Editing a nanobody against a Roseobacteraceae antibiotic biosynthesis monooxygenase

The site on this antibiotic biosynthesis monooxygenase from Roseobacteraceae posed a mixed chemical problem. Alanine-rich helices offered little to grip beyond methyl groups and backbone, while larger hydrophobic side chains nearby lay among glutamates, which are costly to bury without a partner. All structures here were computed, and each outcome reflects a prediction about the interface, not a measurement of affinity.

Target sequence: MQDTTQNHVMETVLFKLKDGVTTDAFLKAAEASVTYVENCSGFISRRLSGAAGTQWVETIEWASLADAEAASAGLAAAEGIGDFLAAVDETSVAMHHTQVQLSLR

Starting nanobody: EVQLVESGGGLVQAGGFLRLSCELRGSPLSSYIMAWFRQAPGKEREFVAGMGTEGGYVEFVKGRFTISRDNAKSTVYLQMSSLKPEDTAIYFCARIEPKGSGNWYFQYIYWGRGTQVTVSS

Predicted starting complex, target first:
């Protein structure tokens, strides 16, 4: 049971929205994308924070790096993801995968 | 230079089985995320299954379709079982790369030519 967190990976994505995209429109697109993400093997949790005109941060916890990598395989044609990605300024994206080393409760 | 060659499609009765193959020519398979997509007539292409370089996978036709790879043969497979008429589609193999270093939000996809699967009732 203790082994379940040892391989966990945080996927952290920093980005800005395209000009003219409102927070409300973006959050609707983010909600429409939930089905794809929740169907990916190894998905644990997702948090999305930010506001229009500022830096956005998305974090997804995955059971392993392999799970995070495999999830990327379907992004281009996944239903619900297209509107989400269309709102993102592609040139602003920075993505990191880091192993969970310390989890405090 | 880089080619994706699908094979194994065809006509099959409902409840039957097929194994699709996709050979990656010109590059080592082990370096790439590989995926299967399908497109039914008049519909958008949809994700079926994908497999990362380290053996992780995602399968959207749960319990019926299984993705696997054999890096020594440079081949990825889709094992299809309990086939239904709704599975009728052109099945495409795809090689997935990020557009920038580490940027998996935006991807280049290199498509195979597709192989037809037709499931009759």
């Amino acid at each position: 049971m203790q082994d379940t967190t040892q391989n966990h990976v945080m996927e952290t994505v920093l980005f800005k929205l395209k000009d003219g995209v409102t927070t409300d429109a973006f959050l609707k697109a983010a909600e429409a994308s939930v089905t794809y993400v929740e169907n990916c093997s190894g998905f644990i949790s997702r948090r999305l924070s930010g506001a229009a005109g500022t830096q956005w941060v998305e974090t997804i916890e995955w059971a392993s790096l392999a799970d995070a990598e495999a999830a990327s395989a379907g992004l281009a044609a996944a239903e619900g993801i297209g509107d989400f990605l269309a709102a993102v300024d592609e040139t602003s994206v920075a993505m990191h995968h880091t192993q969970v080393q310390l989890s405090l409760r | 230079e880089v080619q994706l060659v699908e094979s194994g499609g065809g006509l099959v009765q409902a409840g039957g089985f097929l194994r699709l193959s996709c050979e990656l020519r010109g590059s080592p398979l082990s370096s790439y995320i590989m995926a299967w997509f399908r497109q039914a007539p008049g519909k958008e292409r949809e994700f079926v299954a994908g497999m990362g370089t380290e053996g992780g996978y995602v399968e959207f036709v749960k319990g019926r379709f299984t993705i696997s790879r054999d890096n020594a043969k440079s081949t990825v497979y889709l094992q299809m079982s309990s086939l239904k008429p709704e599975d009728t589609a052109i099945y495409f193999c795809a090689r997935i790369e990020p557009k920038g270093s580490g940027n998996w939000y935006f991807q280049y996809i290199y498509w195979g030519r597709g192989t037809q699967v037709t499931v009759s009732s």

Numbering is sequential along each chain and follows no antibody scheme. In the starting model, the binder's CDR1, CDR2 and framework lay mainly against the target's helical stretch from Glu69 to Ala77, while CDR3 reached a hydrophobic pocket lined by target Val13, Phe15, Phe84, Leu85 and Met95. A script chose the edits, applying each set to the best design so far.

Variant 1. E54R and V58I in CDR2, with I96V and Y105S in CDR3, were predicted to weaken binding relative to the start. Binder Tyr105 had occupied the pocket and hydrogen-bonded to target Glu58, while binder Val58 and Ile96 rested on target Ala70 and Ala73. The variant could not be placed reliably. Trading a ring for serine probably left the pocket underfilled, although that edit was not tested alone.

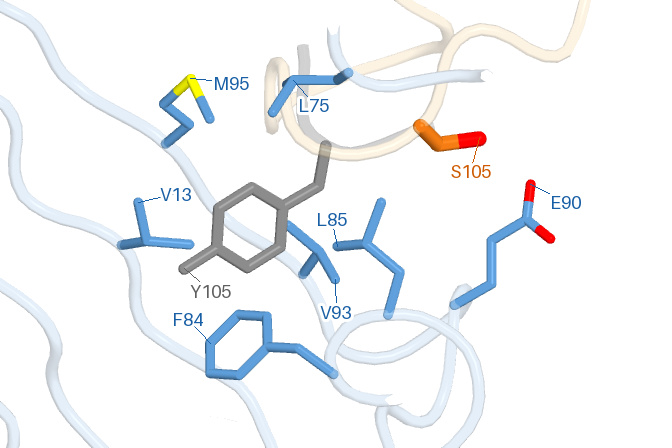
Y105S overlaid on the earlier pose near target Val13, Phe84, Leu85 and Met95, with the old side chain gray, the new one orange and target residues blue. Here and below, any dashes link polar atoms that lie close in one sampled model; the text follows the consensus of the predictions, so the two can differ.

Variant 2. G56N in CDR2, with Y105F and F106P in CDR3, was computed to be unfavorable. The binding geometry became uncertain, leaving only chemical inference. Phenylalanine lacks the hydroxyl with which binder Tyr105 had reached target Glu58, and proline would constrain the loop while removing the ring that had covered target Leu85, Val88 and Val93.

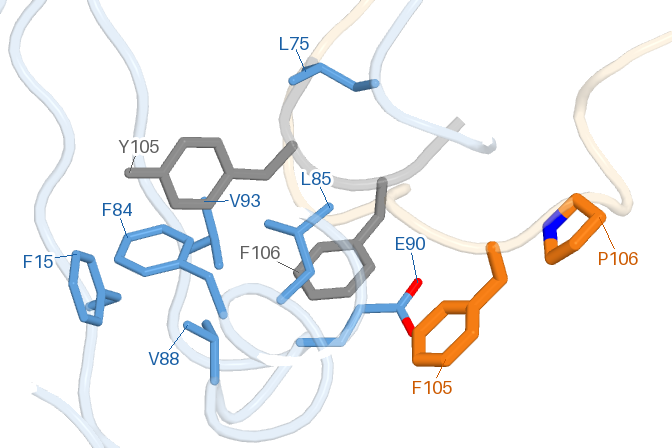
Y105F and F106P overlaid on the earlier pose, with target Phe15, Phe84, Leu85, Val88 and Val93.

Variant 3. With Y57S in CDR2 and K99S, G102N and N103S in CDR3, the nanobody was less likely to bind, by the model. Binder Lys99 had formed a salt bridge with target Glu90, and binder Asn103 had leaned on target Val93. Losing the charge pair may have mattered, but no dependable complex emerged to show it.

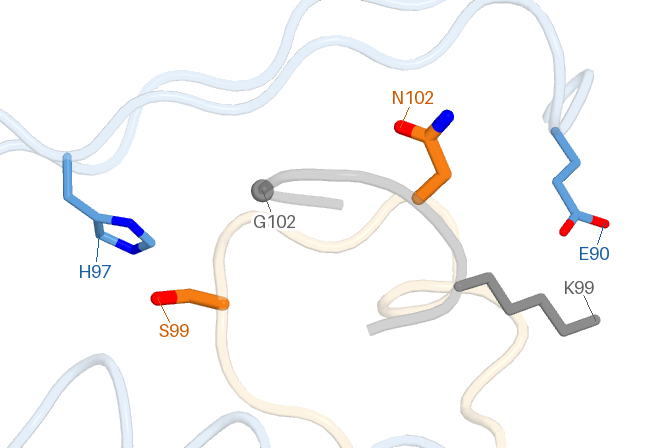
K99S and G102N overlaid on the earlier pose, with target Glu90 and His97.

Variant 4. I33D, alone in CDR1, was expected to reduce affinity. Binder Ile33 had lain against target Glu69 and Ala73. Although the model settled on no clear arrangement, aspartate would replace that nonpolar surface with a negative charge beside another carboxylate, a likely source of repulsion.

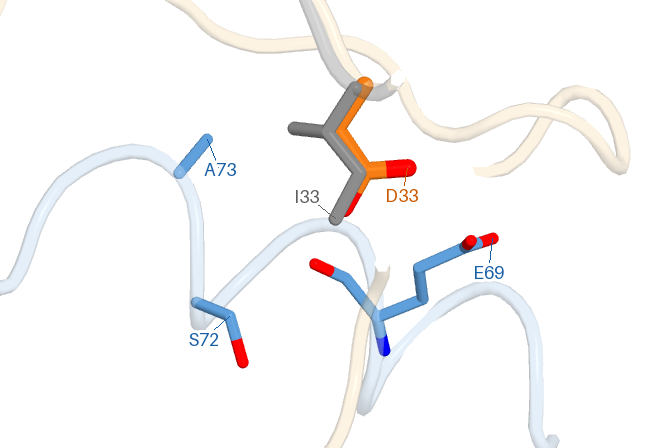
I33D overlaid on the earlier pose, beside target Glu69, Ser72 and Ala73.

Variant 5. The nanobody carrying G52D in CDR2 and N103F and Q107V in CDR3 was predicted to bind more weakly. Its new contacts could not be trusted. Binder Gly52 had grazed target Glu69, so aspartate may again have brought like charges together. Valine also cannot reproduce the side-chain hydrogen bond from binder Gln107 to the backbone of target Ser72.

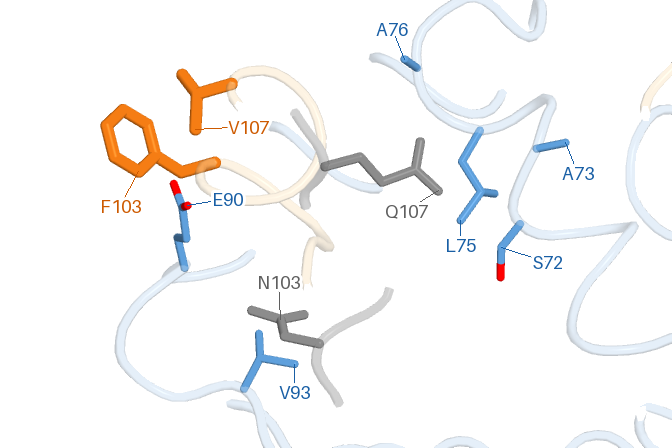
N103F and Q107V overlaid on the earlier pose, with target Ser72, Ala73, Glu90 and Val93.

Variant 6. G52S by itself was computed to be unfavorable. This CDR2 glycine had only brushed target Glu69 and Ala70, and the serine variant had no reliable placement. Such light contacts do not explain the loss; perhaps the loop needed glycine's small size or backbone freedom.

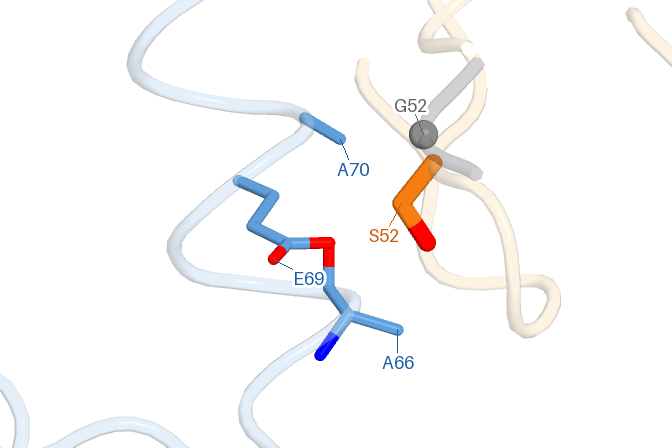
G52S with target Ala66, Glu69 and Ala70.

Variant 7. I96Y in CDR3 was predicted to strengthen binding. Tyrosine kept isoleucine's contact with target Ala73 and added a hydrogen bond to its backbone, a plausible gain on a surface with few polar side chains. Elsewhere, binder Phe47 gained target Ala77, binder Tyr105 exchanged target Phe15 for Leu75, and binder Trp104 and Gln107 lost target Ser72. This became the best design so far.

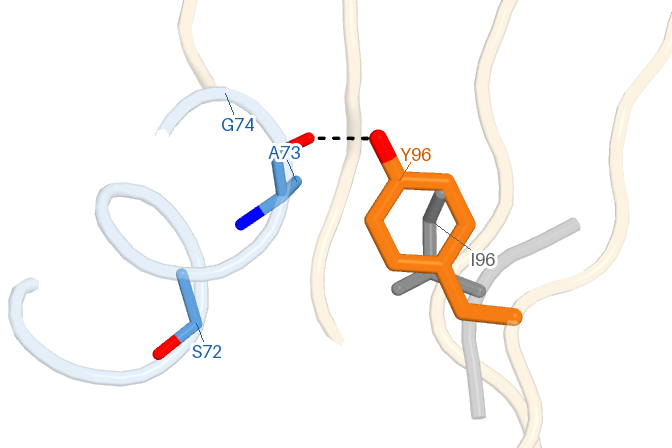
I96Y with target Ser72, Ala73 and Gly74.

Variant 8. E54D in CDR2 was expected to reduce affinity sharply. In the best design so far, binder Glu54 had rested on target Ala66; with aspartate, no convincing complex formed. Since the charge was unchanged, the shorter side chain may have offered less packing or held its carboxylate awkwardly near target Glu69.

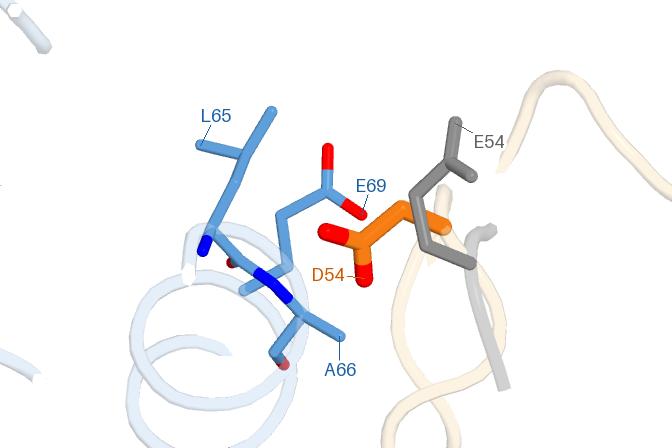
E54D overlaid on the earlier pose, beside target Leu65, Ala66 and Glu69.

Variant 9. I33L, E54R, K99Y and Y105W, spanning all three CDRs, gave a nanobody predicted to bind far more tightly. Binder Leu33 touched target Glu69 and Ala73. Binder Arg54 lay along target Leu65 and Ala66, forming a salt bridge and a backbone hydrogen bond with Glu69. Binder Tyr99 gave up lysine's pairing with target Glu90 for hydrogen bonds to Glu11, Ser72, His97 and the Ala68 backbone. Binder Trp105 lost the hydrogen bond to target Glu58 but spread its larger ring across the pocket, reaching Phe15, Val88 and Val93. Credit could not be divided, and all four edits were carried forward.

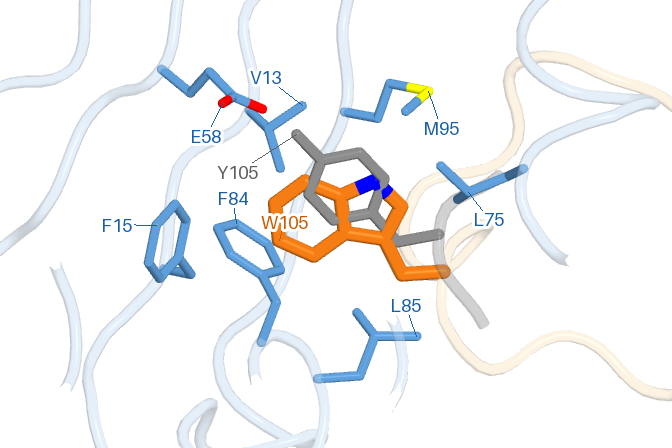
Y105W among target Val13, Phe15, Glu58, Phe84, Leu85 and Met95.

Variant 10. S31L and L33I in CDR1, with G100S in CDR3, were computed to be strongly unfavorable. Binder Ile33 kept leucine's partners, and neither Leu31 nor Ser100 held on to the target. The nanobody shifted, however: its Tyr96 left target Ala73 and its Arg54 lost the backbone hydrogen bond to Glu69, while its Trp104 moved onto target Phe84, Leu85 and Val88. That rearrangement was the likelier cost.

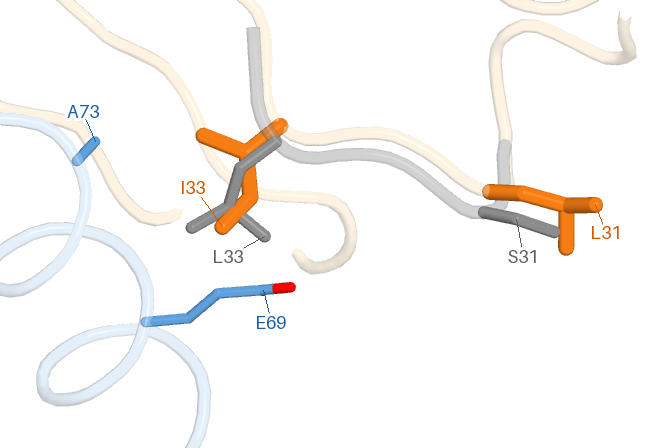
L33I and S31L with target Glu69 and Ala73.

Variant 11. W105R made the nanobody much less likely to bind, by the model. The CDR3 tryptophan had been surrounded by target valine, leucine and phenylalanine side chains, and the arginine variant found no trustworthy placement. The natural inference is that this pocket could not repay the cost of stripping water from a charged group.

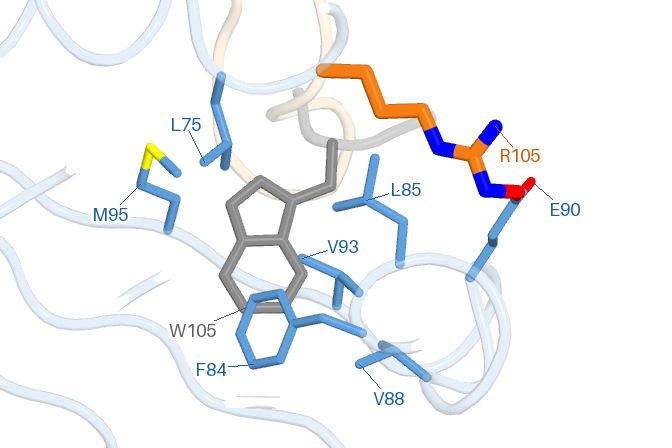
W105R with target Leu75, Phe84, Leu85, Val88 and Glu90.

Variant 12. R54D and G56A in CDR2, with W105F in CDR3, were predicted to weaken binding greatly. The new interface was uncertain. Aspartate would oppose target Glu69 where arginine had paired with it, in keeping with variant 8, and phenylalanine would fill less of the pocket. The effect of a methyl group near target Ala66 and Ala70 could not be separated out.

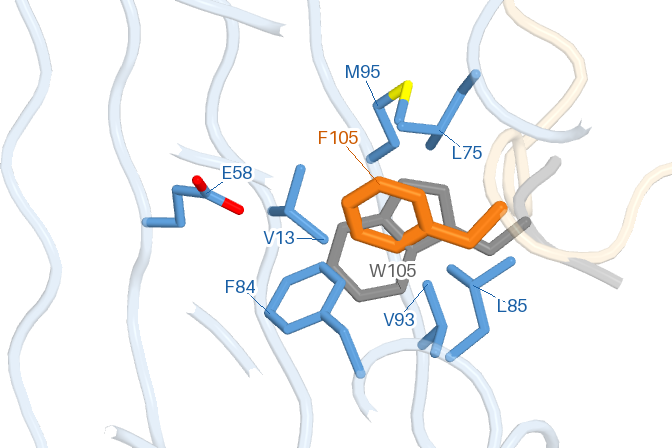
W105F with target Val13, Glu58, Phe84, Leu85 and Met95.

Variant 13. Y96H in CDR3 was expected to reduce affinity substantially. Histidine made no lasting contact, whereas tyrosine had both touched target Ala73 and bonded to its backbone. Binder Tyr108 picked up a hydrogen bond there, but binder Val58, Trp104 and Trp105 lost target Ala70, Ser72 and Phe15, respectively. The smaller, more polar ring apparently seated the nanobody less well.

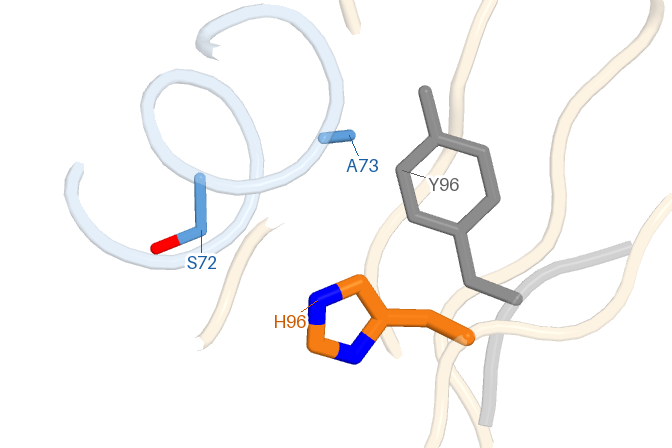
Y96H beside target Ser72 and Ala73.

Variant 14. Y57K in CDR2, with the CDR3 reversions Y96I and Y99K, was computed to be favorable. Binder Lys57 only skimmed target Ser41 and Ala70, binder Ile96 touched Ala73 without a hydrogen bond, and binder Lys99 exchanged tyrosine's polar network for a glancing approach to Glu90. In the framework, Phe37 gained target Ala77, and Phe47 moved from target Ala73 and Ala77 to Tyr36. These contacts do not readily explain the gain. All three edits were kept.

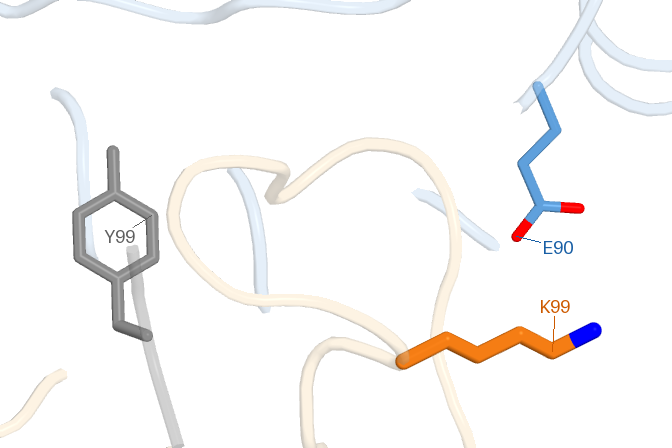
Y99K near target Glu90, with the old binder overlaid on the new pose.

Variant 15. S31L and L33I in CDR1, with G100S and Y108I in CDR3, were expected to enhance affinity. Among the edited residues only Ile33 engaged the target, adding Ala73 to leucine's contact with Glu69. Binder Lys99 recovered its salt bridge with target Glu90 and binder Phe47 regained Ala73, though binder Gly102 lost a backbone hydrogen bond to Met95. Three of these edits had fared badly in variant 10, so Y108I or the changed background presumably altered their effect. This became the best design so far.

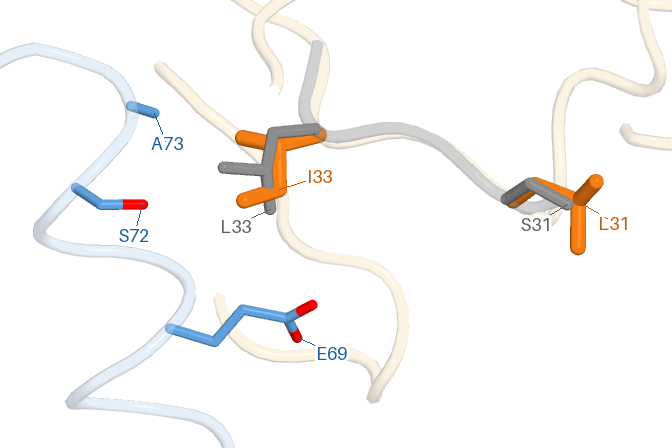
L33I and S31L with target Glu69, Ser72 and Ala73.

Variant 16. R54L in CDR2 left predicted binding essentially unchanged. Leucine lost the salt bridge to target Glu69 but lay against Leu65, Ala66 and Glu69 and preserved the backbone hydrogen bond. This suggested that nonpolar packing could serve here as well as a charge pair. Arginine was retained.

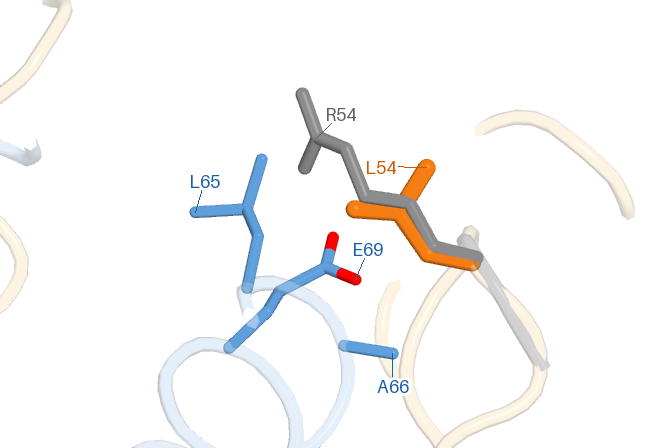
R54L beside target Leu65, Ala66 and Glu69.

Variant 17. With R54E, K57Y, W105Y and I108Y, all returns to starting residues, the nanobody was predicted to bind far more weakly. Binder Glu54 scarcely reached target Ala66 and Glu69, forfeiting arginine's packing and polar bonds. Binder Tyr105 still occupied the pocket and hydrogen-bonded to target Glu58, but its neighbor Phe106 lost target Leu85. Contacts at binder positions 57 and 108 were unchanged, pointing tentatively to 54 and 105.

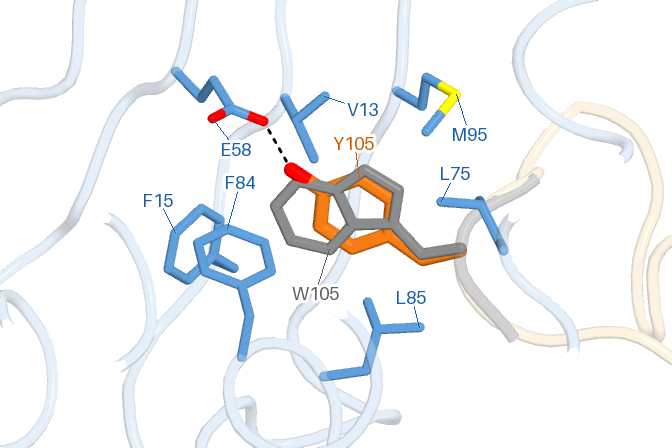
W105Y among target Val13, Phe15, Glu58, Phe84, Leu85 and Met95.

Variant 18. G50Y and T53L in CDR2, with W104H in CDR3, were computed to be highly unfavorable. Binder Tyr50 gained contact with target Ala73, Gly74 and Ala77, but binder Leu53 lost threonine's packing and hydrogen bonds with Glu69. Binder His104 touched only target Ala73, where tryptophan had spanned Ala68, Glu69, Ser72, Met95 and His97. The new packing seemingly could not offset these losses.

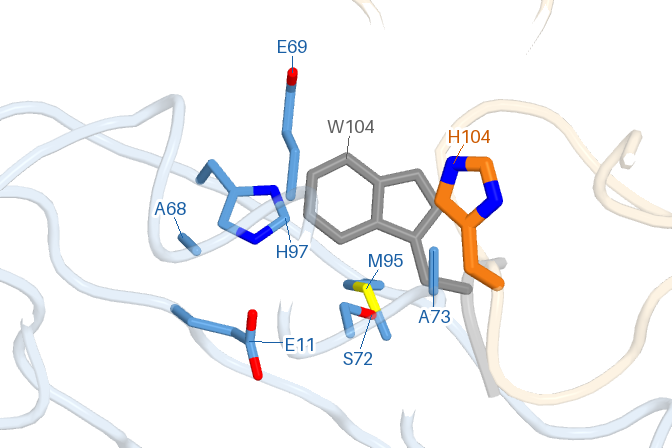
W104H with target Ala68, Glu69, Ser72, Ala73, Met95 and His97.

Variant 19. I33M in CDR1, G50S and R54K in CDR2, and N103K in CDR3 were predicted to weaken binding markedly. Binder Met33 kept isoleucine's partners, and binder Ser50 bonded to the backbone of target Ala70. Despite its charge, binder Lys54 lost the salt bridge to target Glu69, along with contact to Leu65. Binder Lys103 only grazed target Val93, and binder Lys99 no longer paired with Glu90. Several losses probably added up.

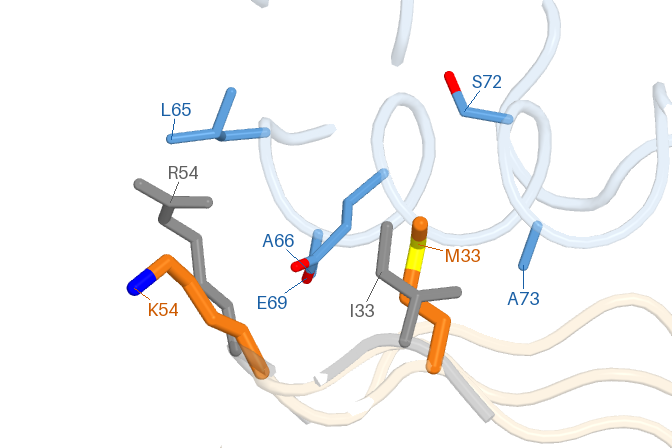
R54K and I33M with target Leu65, Ala66, Glu69 and Ala73.

The best design overall was variant 15, which had a confidently modelled interface and was predicted to bind far more tightly than the start. Its net edits were S31L, E54R, Y57K, G100S, Y105W and Y108I.

Final sequence: EVQLVESGGGLVQAGGFLRLSCELRGSPLSLYIMAWFRQAPGKEREFVAGMGTRGGKVEFVKGRFTISRDNAKSTVYLQMSSLKPEDTAIYFCARIEPKSSGNWWFQIIYWGRGTQVTVSS

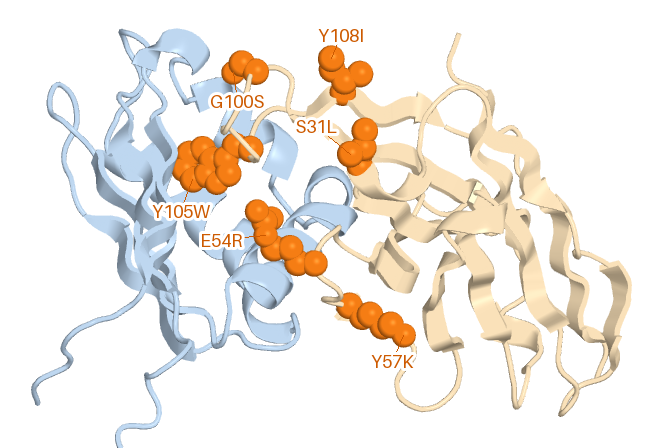
The final complex, with the target pale blue, the binder pale orange and side chains that differ from the start as orange spheres.

The predictions favored an aromatic CDR3: Trp105 in the target's hydrophobic pocket, Trp104 reaching from the helix to target Met95 and His97, and Phe106 over target Leu85 and Val88. Binder Lys99 paired with target Glu90 and binder Gln107 with the Ser72 backbone, though most evidence for these positions came from combined edits.

Along the helices, they favored an aliphatic residue at binder position 33, glycine at 52, a hydrogen-bonding threonine at 53, and arginine or leucine at 54 to cover target Leu65 and Ala66. Binder position 96 suited isoleucine or tyrosine against target Ala73, while binder Phe37, Phe47, Val58 and Phe60 supplied further nonpolar contact. They argued against acidic side chains near target Glu69, histidine at binder position 96, and a charged or, less certainly, smaller residue in place of binder Trp105.